# Shaping a nanobody against a DUF458 protein

The target is a DUF458 domain-containing protein from Thermotogales, and the sequence used here may be a single domain of it. The binding site spans helices, strands and connecting loops, and mixes exposed backbone with hydrophobic and acidic side chains. The binder is a 114-residue nanobody with three variable loops, CDR1 to CDR3.

Target sequence: MDRKSYNLNDGGERFKFKNPEYGSLEYEEMMKLIRNFCLGSEENRLIIGTDSKDHGSFVLFTTVIVVHKVGKGGMYFYTTRKENIYYDMKSRIFKEAQLSIEMANFLMGSMEEEDMEMISGIEIHIDVGENGPTKELIRSVVGYVNGSGYEVRIKPDSFAASKVADKHTG

Starting nanobody: QVQLVESGGGLVQAGGSLRLSCAASGSISSYFRVGWYRQAPGKQRELVAAIYSANIIKYADSVKGRFTLSRDNAKNTVYLQMNSLKPEDTAVYYCNVRRGTSYWGQGTQVTVSS

A model of the two together, with the target as the first chain:
């Protein structure tokens, strides 16, 4: 993978979101659901994670937004993206991180002040861990996420964002 | 836990400037929100300015263009530069950080005389 580039002014800001109960949602519809879910709670965390599956001729990435009402439960939303570009394992892990950062940036840039007040934190979860083929990437991908301004968690401390993403990646 | 110590408040004439500082006992670079709130007598506490994750900065409309929020991560310190002060800026100013839990300083008084 040569160079990362993206346009923050328009392209990444037109996400189409899905939820298992409510179907397809525009940003405004999703935010209404989030506000209702967070009502009456002082501690609501946003957790962003991305997983991918290689389908041979394309890679399907699924980015999940989990809204976690601490001590009370959660709901999630997801979006998928096809890429017709070859990714080796290292490039794919970094692309997953990039897509999670892109979503976090979108949410943080799009939420109004009142929406920001209901959120107690945001973090990005990456599907890498000490056991397995990705352990050598931990320092570099964690540094990438931290350098973009977000807390990061890896296995085993990450939540099941990868499990949710996996359900919707096939 | 993090502890926050504000400084830089005081009495100033309208049109003047003050710089508030908030020294944190630990790293503030990864907090969801770092910023300043204020509370005038008989009013609800309100946001003045905050830096959110990924350096997204938001200001209250009443201070935009006059106040500047900044952060020195090496010193674990956040600053509020307040210019063109008005009597309505008179309040106790509180430093705040949020990472799940919110942590508050004890506040520093700013008084702007006419």
């Amino acid at each position: 993978m040569d160079r990362k580039s993206y346009n923050l002014n328009d392209g990444g800001e037109r996400f189409k979101f899905k939820n298992p109960e409510y179907g397809s949602l525009e940003y405004e519809e999703m935010m209404k659901l989030i506000r209702n879910f967070c009502l009456g709670s002082e501690e609501n965390r946003l957790i962003i994670g991305t997983d991918s599956k290689d389908h041979g001729s394309f890679v399907l990435f699924t980015t999940v937004i989990v809204v976690h009402k601490v001590g009370k439960g959660g709901m999630y939303f997801y979006t998928t993206r096809k890429e017709n570009i070859y990714y080796d394992m290292k490039s794919r892990i970094f692309k997953e991180a990039q897509l999670s950062i892109e979503m976090a940036n979108f949410l943080m840039g799009s939420m109004e002040e009142e929406d920001m007040e209901m959120i107690s934190g945001i973090e990005i979860h990456i599907d890498v861990g000490e056991n397995g083929p990705t352990k050598e990437l931990i320092r570099s991908v964690v540094g990438y996420v931290n350098g973009s301004g977000y807390e990061v968690r890896i296995k085993p401390d990450s939540f099941a964002a990868s499990k949710v993403a996996d359900k919707h990646t096939g | 836990q993090v502890q926050l110590v504000e400084s830089g408040g005081g009495l100033v004439q309208a049109g003047g400037s003050l710089r508030l500082s908030c020294a944190a006992s630990g790293s503030i670079s990864s907090y969801f929100r770092v910023g300043w709130y204020r509370q005038a007598p008989g009013k609800q506490r309100e946001l003045v300015a905050a830096i959110y994750s990924a350096n997204i900065i938001k200001y209250a409309d009443s201070v935009k263009g006059r106040f500047t929020l900044s952060r020195d991560n090496a010193k674990n310190t956040v600053y509020l530069q307040m210019n063109s002060l008005k009597p309505e800026d008179t309040a106790v100013y509180y430093c705040n950080v949020r990472r799940g839990t919110s942590y508050w300083g004890q506040g520093t008084q700013v008084t702007v005389s006419s």

Residues are numbered sequentially along each chain, without an antibody numbering scheme. All structures and outcomes are computed, and none has been confirmed by experiment. Every substitution is in the nanobody, and each mutant is built from, and compared with, the best design so far.

## The CDR2 and CDR3 contacts

The first mutant carries K58R in CDR2, where the lysine hydrogen bonds to the backbone of target M111 and lies against target M116. Its ranking is essentially unchanged. The arginine keeps both contacts, adds a hydrogen bond to the backbone of target M108 and forms a salt bridge with target E113. Extra polar contacts need not pay, perhaps because the groups must shed water to make them. The starting design is retained.

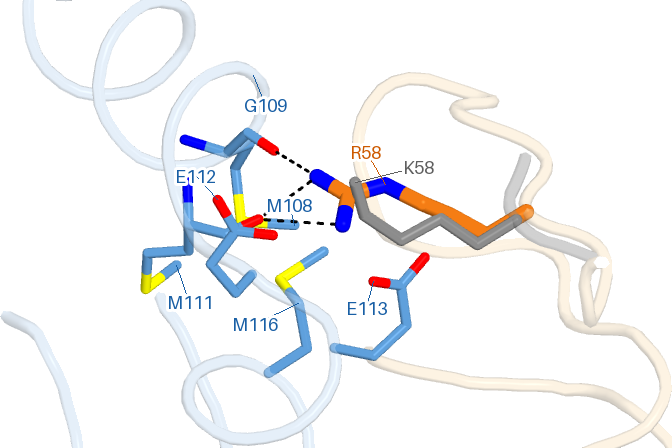
K58R near target M108, M111, E113 and M116, with the old side chain gray, the new one orange and target residues blue. Each close-up shows one of several predicted models, with close polar atoms joined by dashes; the text follows the consensus of the predictions, so the two can differ.

Next, I56F in CDR2 is paired with R98T in CDR3. I56 rests on target M108, while R98 touches target S120 and hydrogen bonds to the backbone of target E42 and E117. The pair is favored by the calculation, and both substitutions are carried forward. F56 spreads across target N105, M108 and G109, whereas T98 keeps only the S120 contact. Binder R33 also trades its salt bridge with target E117 for a hydrogen bond to the backbone of target M116. A flat ring plausibly suits a helix surface left open by a glycine, but either substitution could account for the gain.

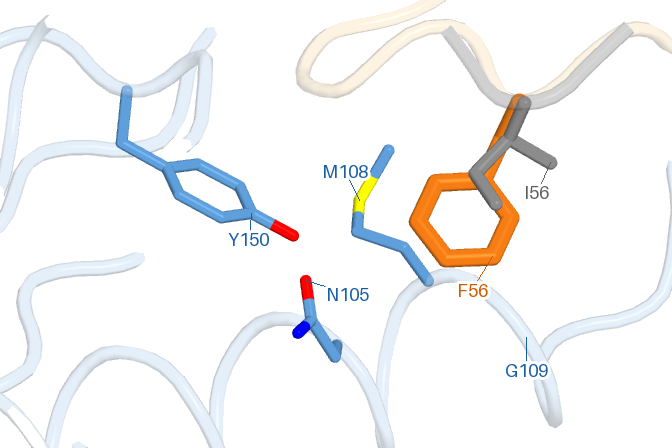
I56F beside target N105, M108, G109 and Y150.

A54L in CDR2 comes together with R99Y in CDR3. A54 touches target Y150 and makes a backbone-to-backbone hydrogen bond with target G149, and R99 forms a salt bridge with target E151. This mutant is expected to be a much weaker binder. L54 and Y99 still touch G149 and E151, respectively, but the hydrogen bond and salt bridge are gone, as is the bond from binder R33 to target M116. Leucine may be too bulky for the two backbones to meet, and tyrosine cannot replace arginine's charge.

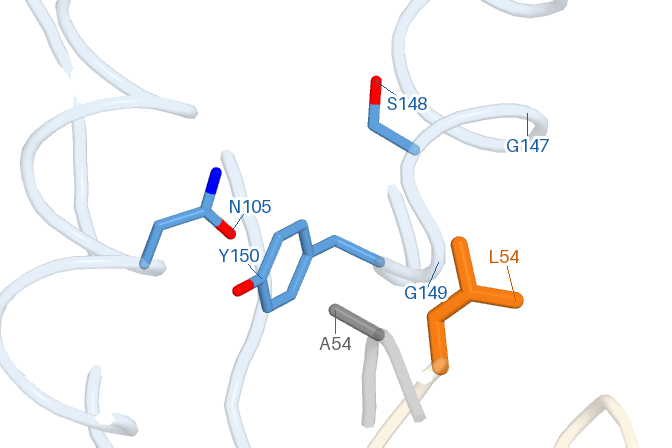
A54L next to target S148, G149 and Y150.

## CDR1 and the methionine-rich surface

In CDR1, F32 nestles against target M108, I119, S120, G121 and I122. F32V is combined with K58R, at the lysine that contacts target M111 and M116. The mutant ranks far lower, and the model finds no reliable way to dock it. Because K58R alone was harmless in the starting design, suspicion falls on F32V: valine is probably too small to cover this largely hydrophobic patch.

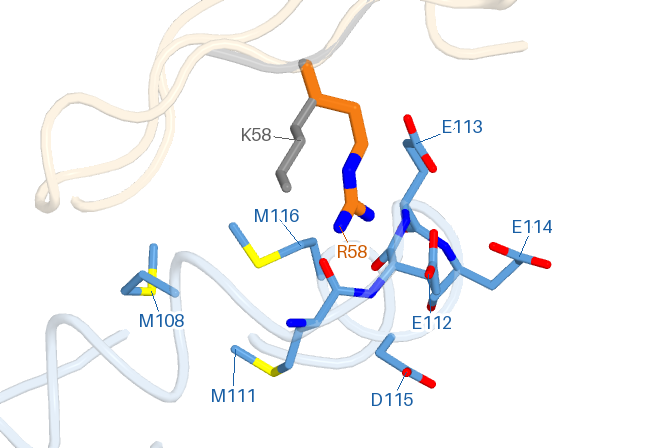
K58R, with the mutant laid onto the earlier design's pose, near target M108, M111, E113 and M116.

R33A removes the CDR1 side chain that hydrogen bonds to the backbone of target M116, and K58R again replaces the lysine beside target M111 and M116. The calculation shows no clear preference, so neither is kept. A33 makes no consistent contact, while R58 bonds to the backbone of target M108 and M111. R33 therefore looks dispensable, unless R58 is compensating for its loss.

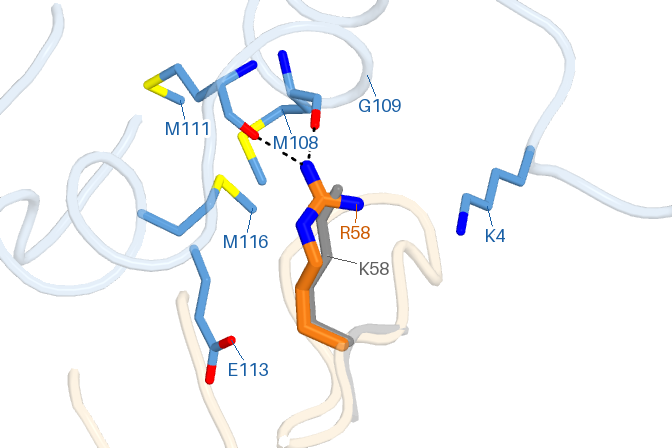
K58R beside target M108, M111, E113 and M116.

The next mutant replaces both phenylalanines that share target M108. F32L alters the one reaching target I119 through I122, and F56V the one lying over target N105 and G109. The combination is strongly disfavored, and no dependable binding pose emerges. Both replacements remain hydrophobic, which suggests that size or shape matters at one or both positions.

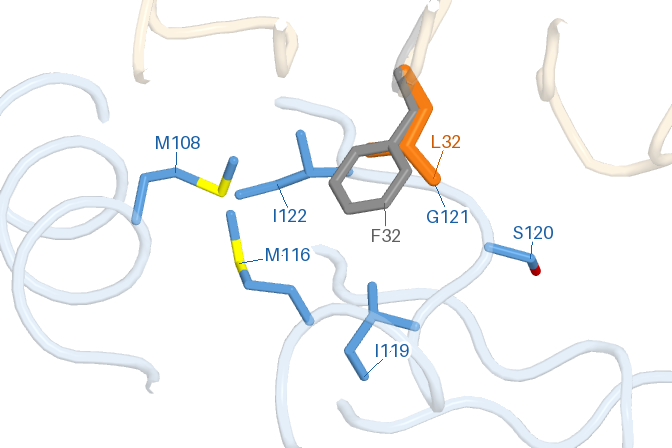
F32L, with the mutant superimposed on the earlier design's pose, among target M108, M116, I119 and I122.

A54V and F56I put branched side chains in place of the alanine at target G149 and Y150 and the ring on target N105, M108 and G109. Together they are predicted to diminish binding sharply. V54 touches target M108, G149 and Y150 but lacks the backbone hydrogen bond, and binder S53 loses contact with target Y150. I56 reaches only M108. Crowding at position 54 and reduced coverage at 56 could both contribute.

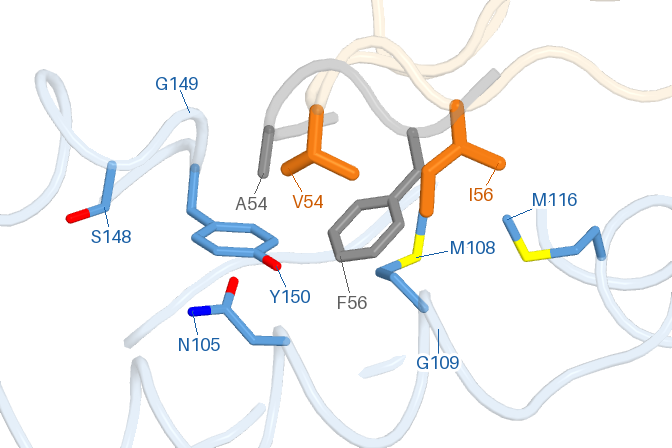
A54V and F56I facing target N105, M108, G109, G149 and Y150.

## The rim and the CDR2 face

Y59L in CDR2 and T101V in CDR3 change residues that only graze target E113 and E43, respectively. The mutant ranks about level with the best design so far and is not adopted. L59 has no persistent contact, and V101 still just brushes E43. These peripheral side chains appear to contribute little in this design.

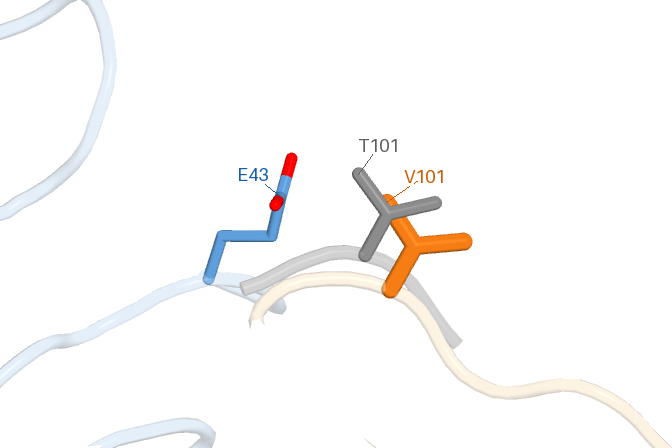
T101V near target E43.

Y52P and F56H both fall in CDR2, where Y52 lies against target M108 and M116 and F56 covers target N105, M108 and G109. The expected result is a far weaker binder, for which the model cannot settle on a pose. Proline removes an aromatic ring and constrains the backbone, while histidine is smaller and more polar than phenylalanine. Either could disrupt the packing around M108.

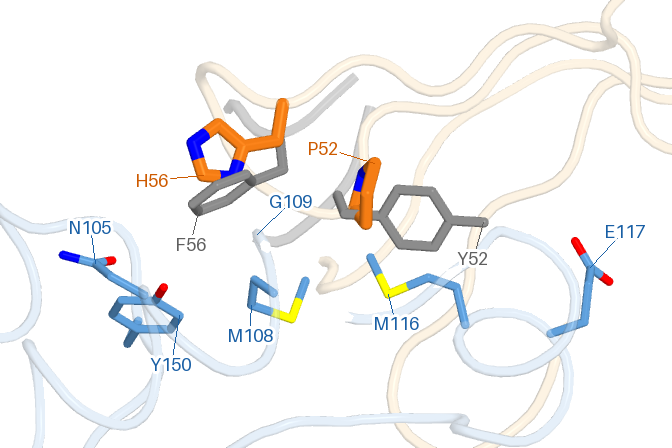
Y52P and F56H, with the mutant overlaid on the earlier design's pose, near target N105, M108, G109 and M116.

S30M lengthens a CDR1 residue with no regular target contact, and is joined by K58R at the lysine touching target M111 and M116. This pair is predicted to boost binding, and the mutant becomes the best design so far. M30 reaches target Y150 and E151. R58 bonds to the backbone of target M108 and M111, touches M116 and pairs with E113, which also gains a hydrogen bond from binder Y52. Since K58R brought no gain earlier, the added reach of methionine is a plausible cause, although S30M is never tested alone.

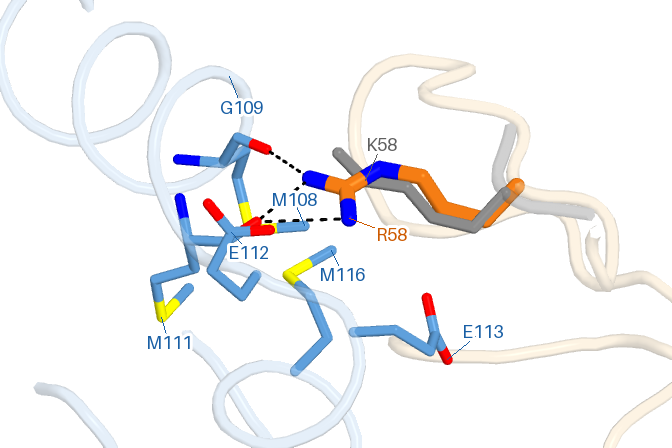
K58R alongside target M108, M111, E113 and M116.

R33K and R99A replace two arginines. R33 at this stage bonds to the backbone of target M116 and I119, and R99 pairs with target E151. The calculation disfavors the mutant by a wide margin. K33 forms a salt bridge with target E117, and framework Y37 gains a hydrogen bond to the same glutamate, but A99 merely skims target S120. The earlier tolerance of R33A points to the lost E151 salt bridge as the likelier cause, in keeping with the mutant containing R99Y.

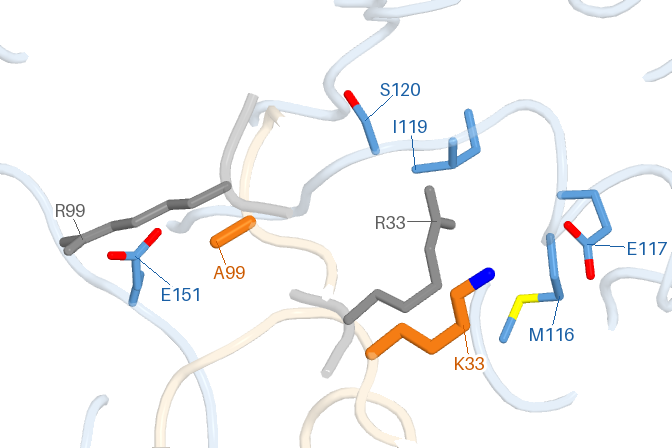
R33K and R99A near target M116, E117, I119, S120 and E151.

## The G149 loop and the M108 helix

S53N changes a CDR2 serine resting on target Y150, and T101R changes the CDR3 threonine, which now hydrogen bonds to target E43. The ranking falls steeply. N53 still touches Y150, and binder N55 gains a bond to the backbone of target S148. However, binder M30 and A54 lose Y150, and A54 loses its bond to target G149. R101 finds no stable partner, while binder R99 sits near the like charge of target R153. A shift of CDR2 along the target loop may explain the drop, though T101R could share the blame.

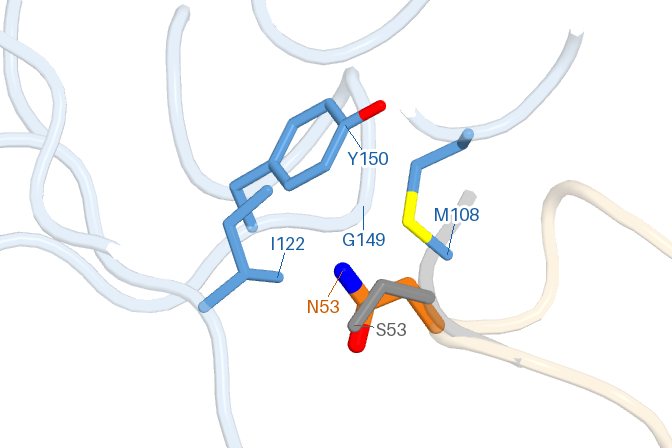
S53N beside target M108, I122, G149 and Y150.

F32L is now paired with F56W, shrinking the side chain on target M108 and I119 through I122 while enlarging the one on target N105, M108 and G109. Predicted binding is greatly diminished, and the model gives no trustworthy placement. Tryptophan may fit poorly, but every mutant lacking F32 has lost its pose, making that ring the common thread.

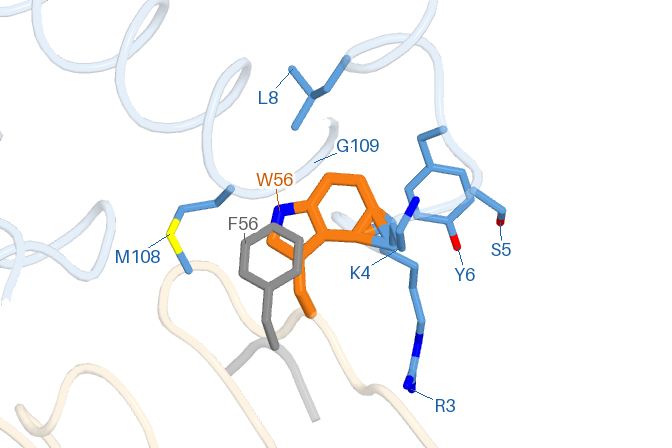
F56W with target R3, Y6, M108 and G109.

A54G, made alone, removes the methyl group from the residue that touches target Y150 and bonds to the backbone of target G149. The mutant ranks higher, and the glycine is kept. G54 preserves the hydrogen bond but gives up Y150. Elsewhere, binder Y37 gains packing and a hydrogen bond with target E117, while binder M30 loses target Y150, and binder L47 and Y52 lose contacts with target E113. The contacts alone do not explain the gain. Glycine may let the backbones meet with less strain, which would fit the loss of this bond with leucine and valine.

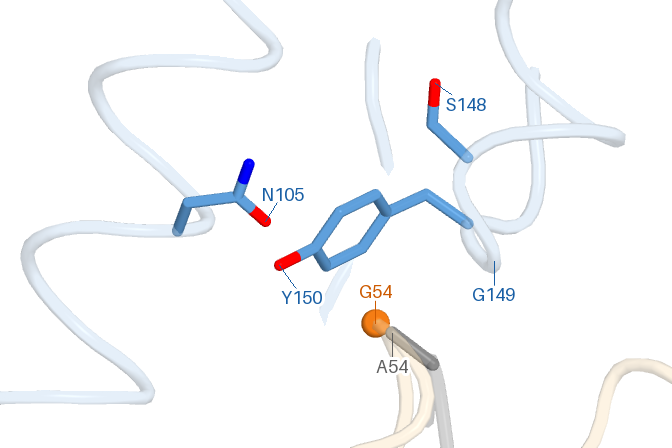
A54G next to target S148, G149 and Y150.

G54S adds a small polar side chain at the residue bonded to target G149, while F56L replaces the ring over target N105, M108 and G109. This mutant is heavily disfavored by the calculation. S54 touches target Y150 but loses the backbone bond; binder S53 bonds to G149 instead and leaves Y150. L56 reaches only M108, as isoleucine did. Binder L47 regains target E113, and Y37 loses target E117. The likely causes, which cannot be separated, are a displaced CDR2 and poorer coverage of the helix.

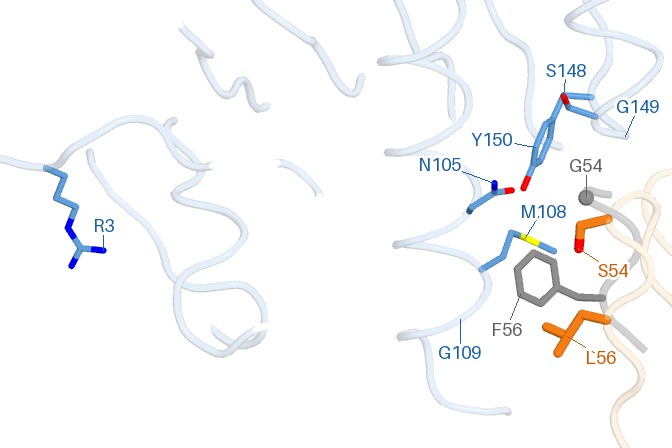
G54S and F56L facing target N105, M108, G109, G149 and Y150.

I57T alters a CDR2 residue with no lasting target contact, and T98K alters the CDR3 threonine against target S120. Predicted binding is about the same, so neither is retained. T57 lightly touches target D2, and K98 adds hydrogen bonds to the backbone of target E117 and I119. Binder R33 switches from the M116 backbone to a salt bridge with target E117, Y37 loses its packing on E117, and G100 loses a hydrogen bond to target S120. The gains and losses appear to cancel.

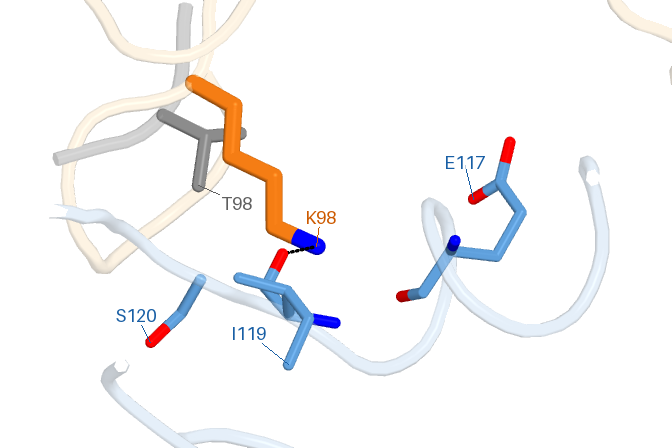
T98K beside target E117, I119 and S120.

## The whole interface

The best design overall carries S30M, A54G, I56F, K58R and R98T. It ranks far higher than the starting nanobody, and its interface is predicted with confidence.

Final nanobody: QVQLVESGGGLVQAGGSLRLSCAASGSISMYFRVGWYRQAPGKQRELVAAIYSGNFIRYADSVKGRFTLSRDNAKNTVYLQMNSLKPEDTAVYYCNVTRGTSYWGQGTQVTVSS

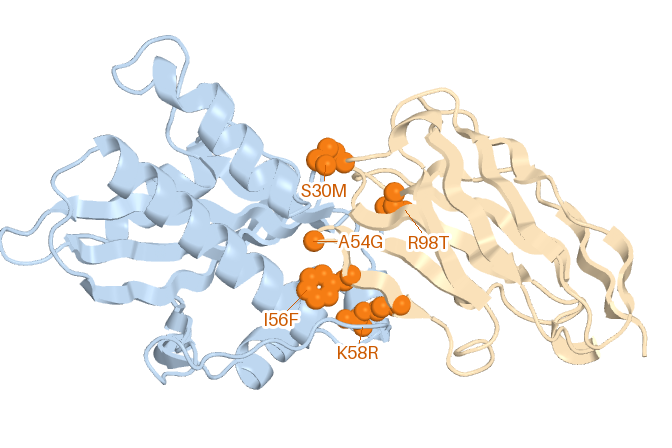
The final complex, with the target pale blue, the binder pale orange and side chains that differ from the start shown as orange spheres.

For this target, the predictions favor aromatic packing around its M108. Binder F32 covers that methionine and target I119 through I122, Y52 spans target M108 and M116, and F56 lies across target N105, M108 and G109. The evidence is strongest for F32, although no ring is replaced in isolation.

Around this core, they favor glycine at binder position 54, bonded to the backbone of target G149, with a small S53 against target Y150. Binder R99 supplies a positive charge for target E151, and G100 pairs with the backbone of target S120. M30, which ends up against target N146, is favored together with R58, which bonds to the backbone of target M108 and M111. Binder positions 33, 57, 59 and 98 appear more forgiving.

The calculations argue against replacing the aromatic rings with smaller side chains, enlarging position 54 or removing the charge at 99. Adding polar contacts at the rim is not enough by itself to raise predicted binding.